Researcher: The target is a bacterial DUF503 domain-containing protein, with this sequence: MMIGLLEIDLFSEQFHSLKEKRRLLSSLKERLKHKFNIAVVESAYQDLWQQAQLSVVSLGPNRSILENTFKQIEDFIFLNYALQISKINIRYF

The starting nanobody, numbered sequentially, is: QVQLVESGGGLVQAGGSLRLSCAASGLSGIISYAGWFRQAPGKEREFVAAIKSDGEAYYADSVKGRFTISRDNSKNTQYLQMNSLKPEDTAVYYCAALVSSGGSRGNARSYWGQGTQVTVSS

Predicted complex (target, then binder):
């Protein structure tokens, strides 16, 4: 059994207020929680309009399953949101 | 530095066709997904189509059967063939790429082009 932590840095030039960012991030977090067995929070840049970091935690039987889950999350963001993925960091415990 | 450059946009009559191209340069990894988004005036940017490195393609419902995405991995170029165009397809089309350099390492990044205008007149 293993725990994975995925940290994703996001950027969008289209946000012109914290309200716009928070609306989009709320939608993204809810859809991720609905589609995947994960916990997710905004973990950095809460006071910036155009930047965000999401932290995702998942529990799985092994590293291969967690890697696949995190890749599906990355793909989901790319396919469904006009956001730039600027950095990804993954750790396993 | 990674750059994505779109070409092939323009003005076309309803029912017509256009082919968009997007060339990527400066890559430090593999394009795992190549794709297109569009933004019509006053609307949010929306997904149009994407293609994985293995050739599997995905389409928005509004373009299925009319648009075909393809890629040439040897040239780092992707294409969007747009047939049976409608006035509602009028938008700025942005190419995008999700680039990764390896499996278990967290180094994927996405990149976006500047956009190309497509105008479909009735």
């Amino acid at each position: 059994m293993m725990i994975g932590l995925l940290e994703i840095d996001l950027f969008s030039e289209q946000f012109h207020s914290l309200k716009e960012k928070r609306r989009l991030l709320s939608s993204l977090k809810e859809r991720l929680k609905h589609k995947f067995n994960i916990a997710v929070v905004e973990s950095a840049y809460q006071d910036l309009w155009q930047q965000a970091q999401l932290s995702v935690v998942s529990l799985g039987p092994n590293r291969s399953i967690l890697e696949n889950t995190f890749k599906q999350i990355e793909d989901f963001i790319f396919l469904n949101y006009a956001l730039q993925i600027s950095k990804i960091n993954i750790r396993y415990f | 530095q990674v750059q994505l450059v779109e070409s092939g946009g323009g003005l076309v009559q309803a029912g017509g066709s256009l082919r968009l191209s997007c060339a990527a340069s400066g890559l430090s990894g593999i394009i795992s997904y190549a794709g297109w988004f569009r933004q019509a005036p006053g609307k949010e940017r929306e997904f149009v189509a994407a293609i994985k490195s293995d050739g599997e393609a995905y389409y928005a419902d509004s373009v299925k059967g009319r648009f075909t995405i393809s890629r040439d991995n040897s040239k780092n170029t992707q294409y969007l063939q747009m047939n049976s165009l409608k006035p509602e397809d009028t938008a700025v089309y942005y190419c995008a790429a999700l680039v990764s350099s390896g499996g278990s390492r967290g180094n994927a990044r996405s990149y976006w082009g500047q956009g190309t205008q497509v105008t479909v007149s009735s």

Every structure and binding outcome here comes from prediction, and none from measurement.

If we swap in R109Y, does the binder hold onto the target any differently?

Modeller: Yes, its predicted hold is far weaker. Arg109 in CDR3 lies against target Ser86 and hydrogen-bonds to its backbone. With tyrosine, no reliable binding arrangement emerges, perhaps because a rigid ring cannot reproduce that bond. The starting design remains our template.

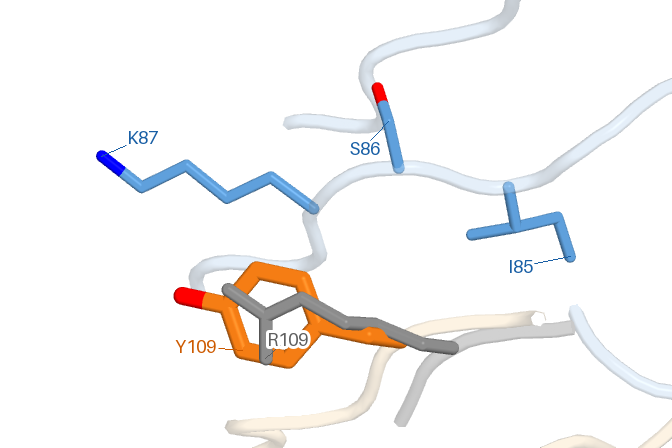
R109Y beside target Ile85, Ser86 and Lys87, with the old side chain gray, the new one orange and target residues blue. In every panel, a dashed line is a polar contact in that particular model; the text counts only contacts that most of the models share.

Researcher: What is your verdict on Y33R+S110Y: a help, a hindrance, or neither?

Modeller: A large hindrance to predicted binding. Tyr33 in CDR1 hydrogen-bonds to target Asp75 and covers Phe78 and Leu79 on the same helix. Ser110 in CDR3 touches target Phe78 and bonds to the backbone of Ile85, in a target strand. The variant has no dependable placement, and either substitution could be responsible.

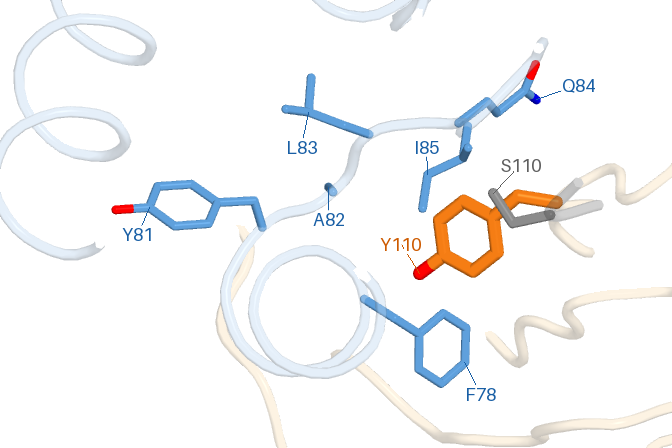
S110Y among target Phe78, Leu83, Gln84 and Ile85.

Researcher: Give me a call on L98T: keep, cut, or indifferent?

Modeller: Cut; modelled binding worsens sharply. Leu98 in CDR3 rests against target Phe78, and with threonine the binder finds no convincing position. A shorter, more polar side chain probably covers that aromatic ring too poorly.

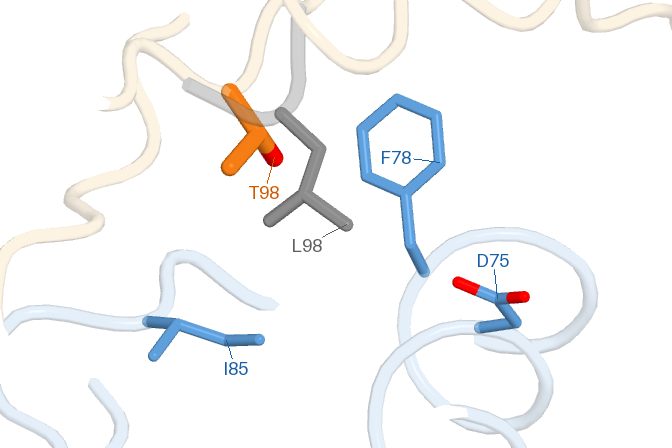
L98T near target Asp75, Phe78 and Ile85.

Researcher: How would binding shift if the binder took on N107L+A108F?

Modeller: It is predicted to weaken greatly. In CDR3, Asn107 only grazes target Ile88, while Ala108 brushes target Glu74, Ile85 and Ile88. The altered complex is too uncertain to read. Added hydrophobic bulk may crowd the interface or reshape the loop, but the two effects cannot be separated.

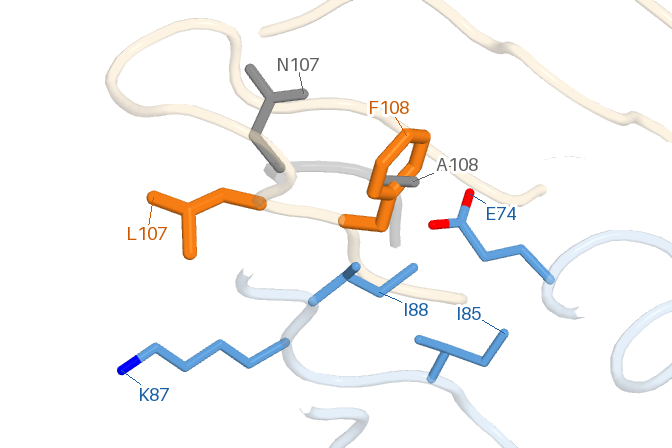
N107L+A108F beside target Glu74, Ile85, Lys87 and Ile88.

Researcher: What's the verdict on Y33L?

Modeller: Favourable: predicted binding improves, and this becomes the template. Leu33 gives up tyrosine's hydrogen bond to target Asp75 but still sits against Asp75, Phe78 and Leu79. That suggests a compact nonpolar fit on this helix matters more than the bond.

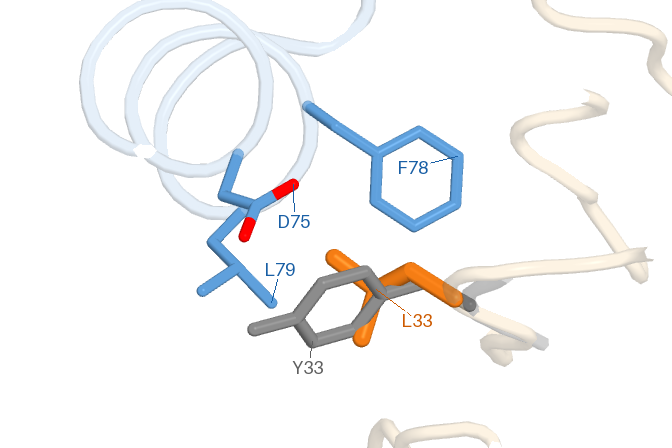
Y33L against target Asp75, Phe78 and Leu79.

Researcher: If we swap in R105N, does the binder hold on any differently?

Modeller: Not really; the prediction is about the same, so the template keeps Arg105. This CDR3 residue skims target Ile90, and asparagine makes only glancing contact with target Arg63, Ile90 and Tyr92. Neither side chain seems to contribute much.

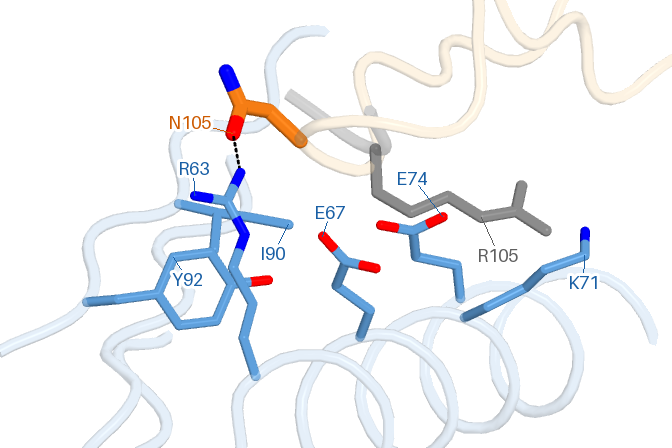
R105N near target Arg63, Ile90 and Tyr92.

Researcher: Is A50V+A97L a help, a hindrance, or neither?

Modeller: A hindrance, as modelled. In CDR2, Val50 presses against target Leu79, which alanine scarcely reaches. In CDR3, Leu97 stays as marginal to target Phe78 as alanine is. These contacts don't explain the decline, and the template keeps both alanines.

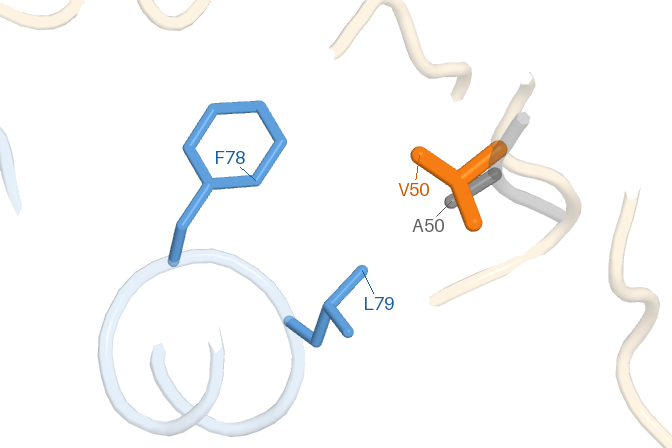
A50V beside target Phe78 and Leu79.

Researcher: Your call on R105Y+S110R: keep, cut, or indifferent?

Modeller: Cut; computed binding is far worse, with no trustworthy placement. Binder Arg105 is peripheral, near target Ile90, whereas Ser110 nestles against target Phe78 and the Ile85 backbone. A long, charged residue at 110 is therefore the likelier culprit, though this variant doesn't isolate it.

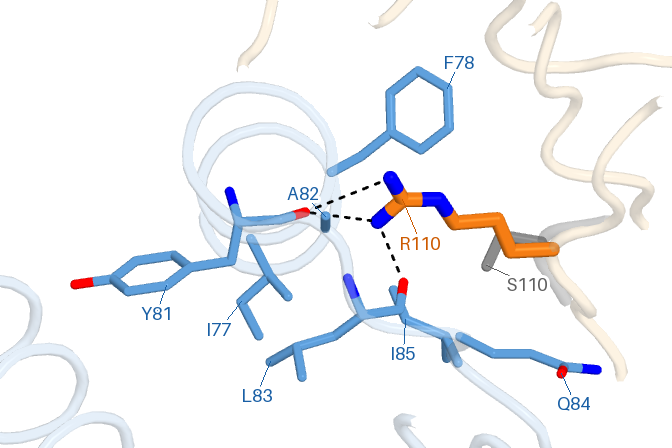
S110R among target Phe78, Leu83, Gln84 and Ile85.

Researcher: How would binding shift with G35M+A96V?

Modeller: It is expected to weaken severely. Gly35 in CDR1 lies just within reach of target Phe78, and Ala96 in CDR3 sits against it. With both enlarged, no clear complex emerges. Their small size may be what leaves room for the ring.

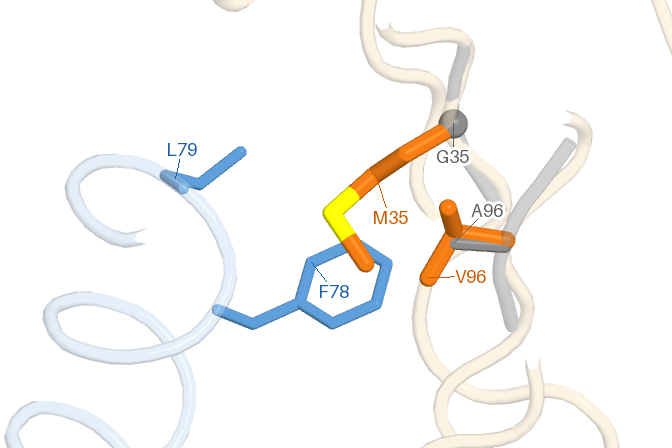
G35M+A96V laid onto the template's pose, beside target Phe78 and Leu79.

Researcher: What's the verdict on K52H+N107M?

Modeller: Unfavourable, with weaker predicted binding. His52 in CDR2 hydrogen-bonds to target Asp75, which lysine only brushes, while Met107, like asparagine, hardly meets target Ile88. Binder Phe37 and Tyr58 also gain contact with target Phe78 and Leu79, respectively. Those gains leave the setback unexplained, and the pair is dropped.

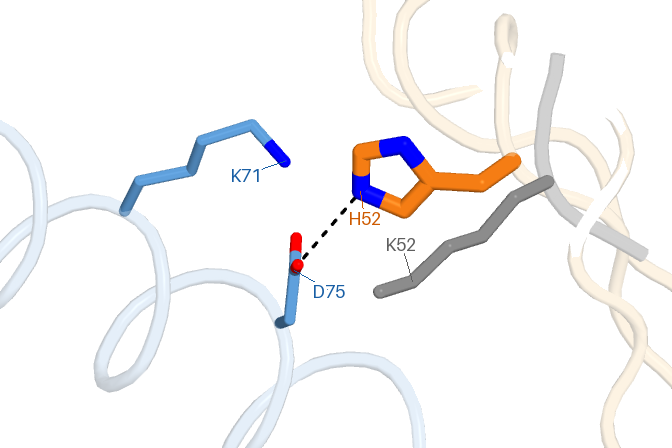
K52H near target Lys71 and Asp75.

Researcher: If we swap in L33I+G106N, does the binder's hold change?

Modeller: Yes, it is predicted to hold better, and both substitutions enter the template. Ile33 retains leucine's contacts with target Asp75, Phe78 and Leu79. Asn106 in CDR3 settles against target Ile90, which glycine only skims, and binder Lys52 gains a salt bridge to target Asp75. Better fit at the helix or at the strand could account for it, so neither substitution gets sole credit.

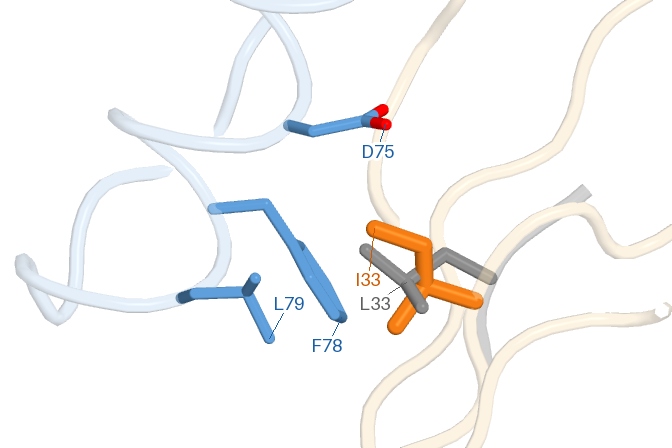
L33I against target Asp75, Phe78 and Leu79.

Researcher: Would I33K+S110Q be a help, a hindrance, or neither?

Modeller: A major hindrance in the prediction, leaving no credible bound arrangement. Lys33 puts a charge where isoleucine covers target Phe78 and Leu79, which may be costly even with target Asp75 nearby. Gln110 adds length where serine meets target Phe78 and Ile85. This pair alone cannot tell us which matters.

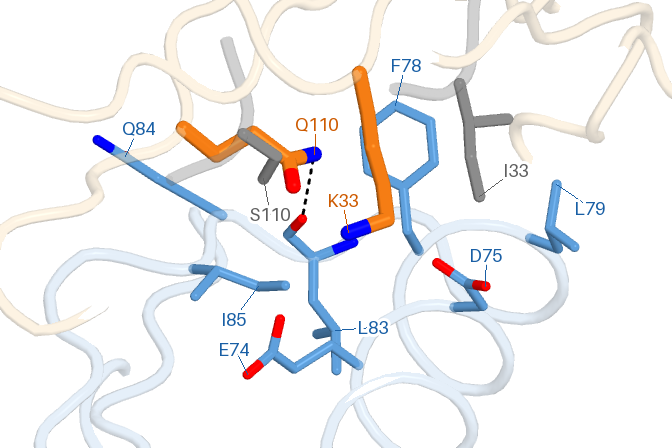
I33K+S110Q near target Asp75, Phe78, Leu79 and Ile85.

Researcher: Give me a call on S110Q alone: keep, cut, or indifferent?

Modeller: Indifferent; predicted binding is about flat, so Ser110 stays. Glutamine preserves the contact with target Phe78 and the backbone-to-backbone bond with Ile85. It trades serine's other bond to Ile85 for packing there, bonds to the backbone of target Leu83, and uses its own backbone to bond to target Gln84.

Elsewhere, binder Phe37 meets target Phe78, and binder Gly103 and Asn106 bond to target Lys71 and Ile90, respectively, but Ile33 loses target Asp75. Since this template tolerates glutamine, the previous collapse points to Lys33, alone or in combination.

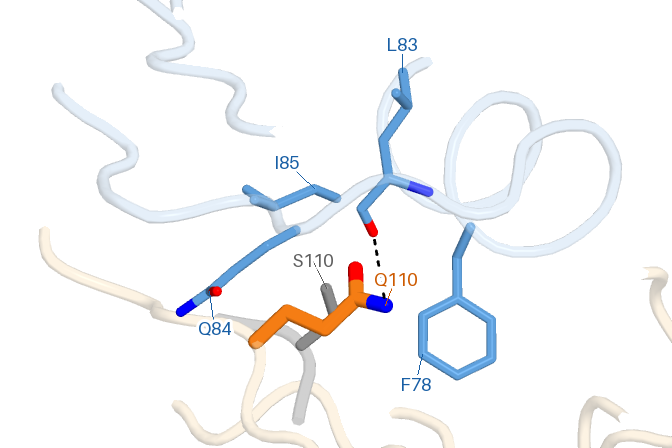
S110Q beside target Phe78, Leu83, Gln84 and Ile85.

Researcher: How would binding shift if the binder took on S32R?

Modeller: It is predicted to strengthen, making this the new template. Ser32 in CDR1 has no consistent target contact, whereas arginine forms salt bridges with target Glu74 and Asp75. Its reach and positive charge appear to suit this acidic patch, while binder Ile33 remains available for the nonpolar surface next door.

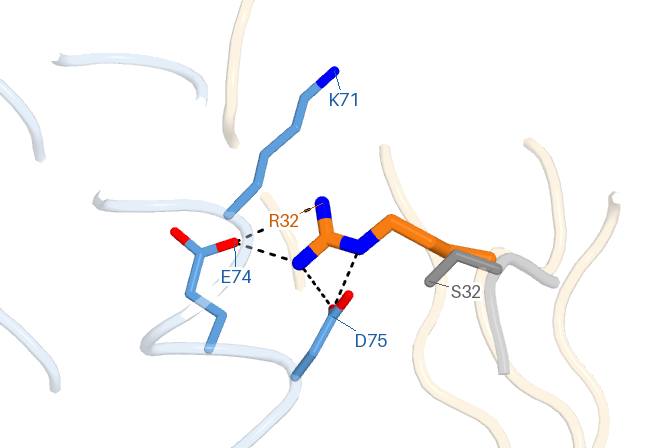
S32R near target Lys71, Glu74 and Asp75.

Researcher: What's the verdict on S110Q in this template?

Modeller: Strongly unfavourable, with much weaker computed binding. Gln110 makes the same contacts as before with target Phe78, Leu83, Gln84 and Ile85, and Ile33 again loses target Asp75. Binder Arg32, Phe37 and Tyr58 gain packing against target Lys71, Phe78 and Leu79, respectively. The contacts don't explain so large a drop, but a substitution that is neutral in one template evidently need not be in another.

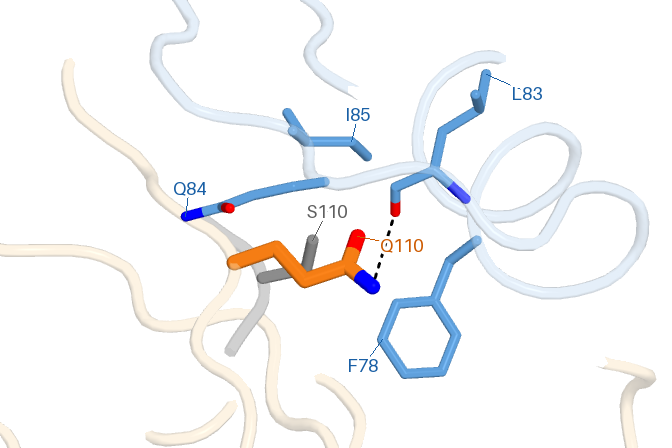
S110Q among target Phe78, Leu83, Gln84 and Ile85.

Researcher: If we swap in R109F, does the binder hold on any differently?

Modeller: Yes, its modelled hold weakens, so Arg109 stays. Phenylalanine lies against target Ser86 and Lys87, and binder Arg32 gains contact with target Lys71, but the hydrogen bond to the Ser86 backbone disappears. Together with R109Y, this suggests an aromatic ring is a poor exchange for arginine's polar contact.

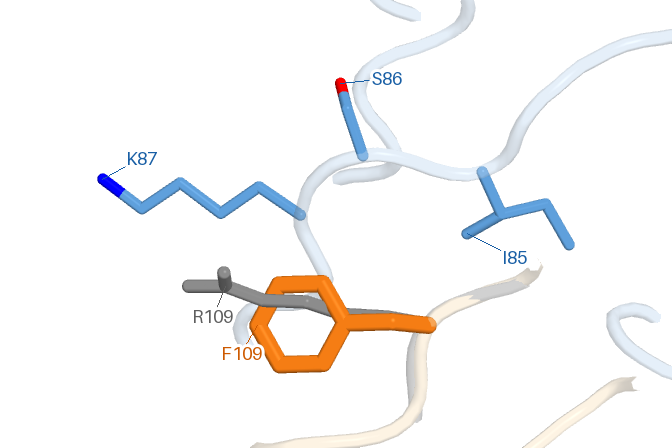
R109F beside target Ile85, Ser86 and Lys87.

Researcher: Is A108K+S110Q a help, a hindrance, or neither?

Modeller: A large hindrance to predicted binding. Lys108 is as marginal as alanine, just brushing target Ile85 and Ser86. Gln110 rests on target Phe78 and Ile85 and bonds to the Leu83 and Ile85 backbones. Binder Arg109 exchanges its bond to target Ser86 for a salt bridge with Glu74 and contact with Ile88, and binder Leu98 also meets Glu74.

Meanwhile, binder Gln39 loses its bond to target Gln14, and Asn106 its packing against target Ile90. That rearrangement may be costly, but S110Q alone already harms this template, so Lys108's share is unclear.

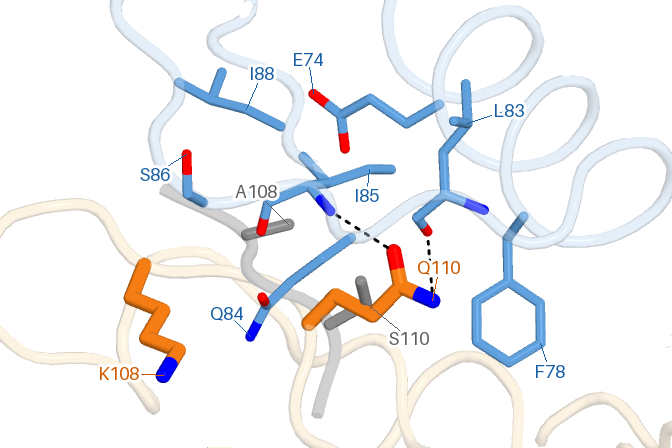
A108K+S110Q near target Glu74, Phe78, Leu83, Ile85 and Ser86.

Researcher: Which design comes out best overall?

Modeller: The one carrying S32R+Y33I+G106N relative to the start. Its predicted binding is far better than the starting design's, and its interface is modelled with confidence.

Its sequence is: QVQLVESGGGLVQAGGSLRLSCAASGLSGIIRIAGWFRQAPGKEREFVAAIKSDGEAYYADSVKGRFTISRDNSKNTQYLQMNSLKPEDTAVYYCAALVSSGGSRNNARSYWGQGTQVTVSS

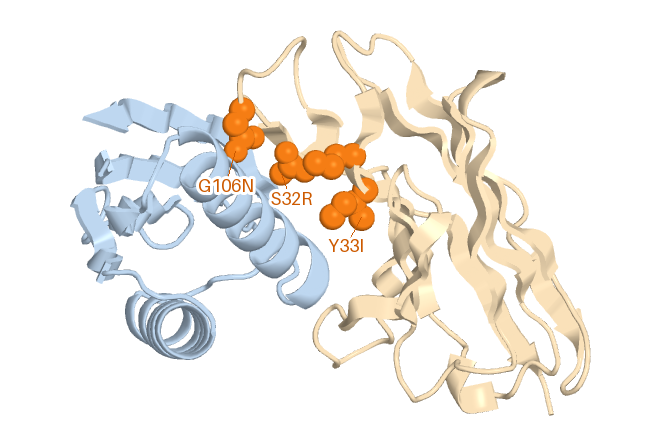
The whole final complex, with the target pale blue, the binder pale orange and the side chains that differ from the start as orange spheres.

Researcher: What does this target want from a binder?

Modeller: The predictions favour nonpolar cover for the target helix around Phe78 and Leu79. That means isoleucine or leucine at binder position 33, leucine at 98, and probably small residues at 35 and 96. Positive charge is favoured alongside, where binder Arg32 pairs with target Glu74 and Asp75, and binder Lys52 with Asp75.

Along the target's strands, they favour serine at binder position 110 and arginine at 109, bonding to the Ile85 and Ser86 backbones, respectively. In the best design, binder Asn106 also rests on target Ile90 and bonds to target Glu74. The framework contributes too: Phe37, Arg45 and Trp112 meet target Ala82, and Gln39 bonds to target Gln14.

They disfavour aromatics at binder position 109, threonine at 98 and, less directly, positive charge at 33. Larger residues at 110 are at best neutral, and the paired enlargements at 35 and 96, 50 and 97, and 107 and 108 all fare worse. Extra contacts alone are a poor guide, since several variants gain them while their predicted binding falls.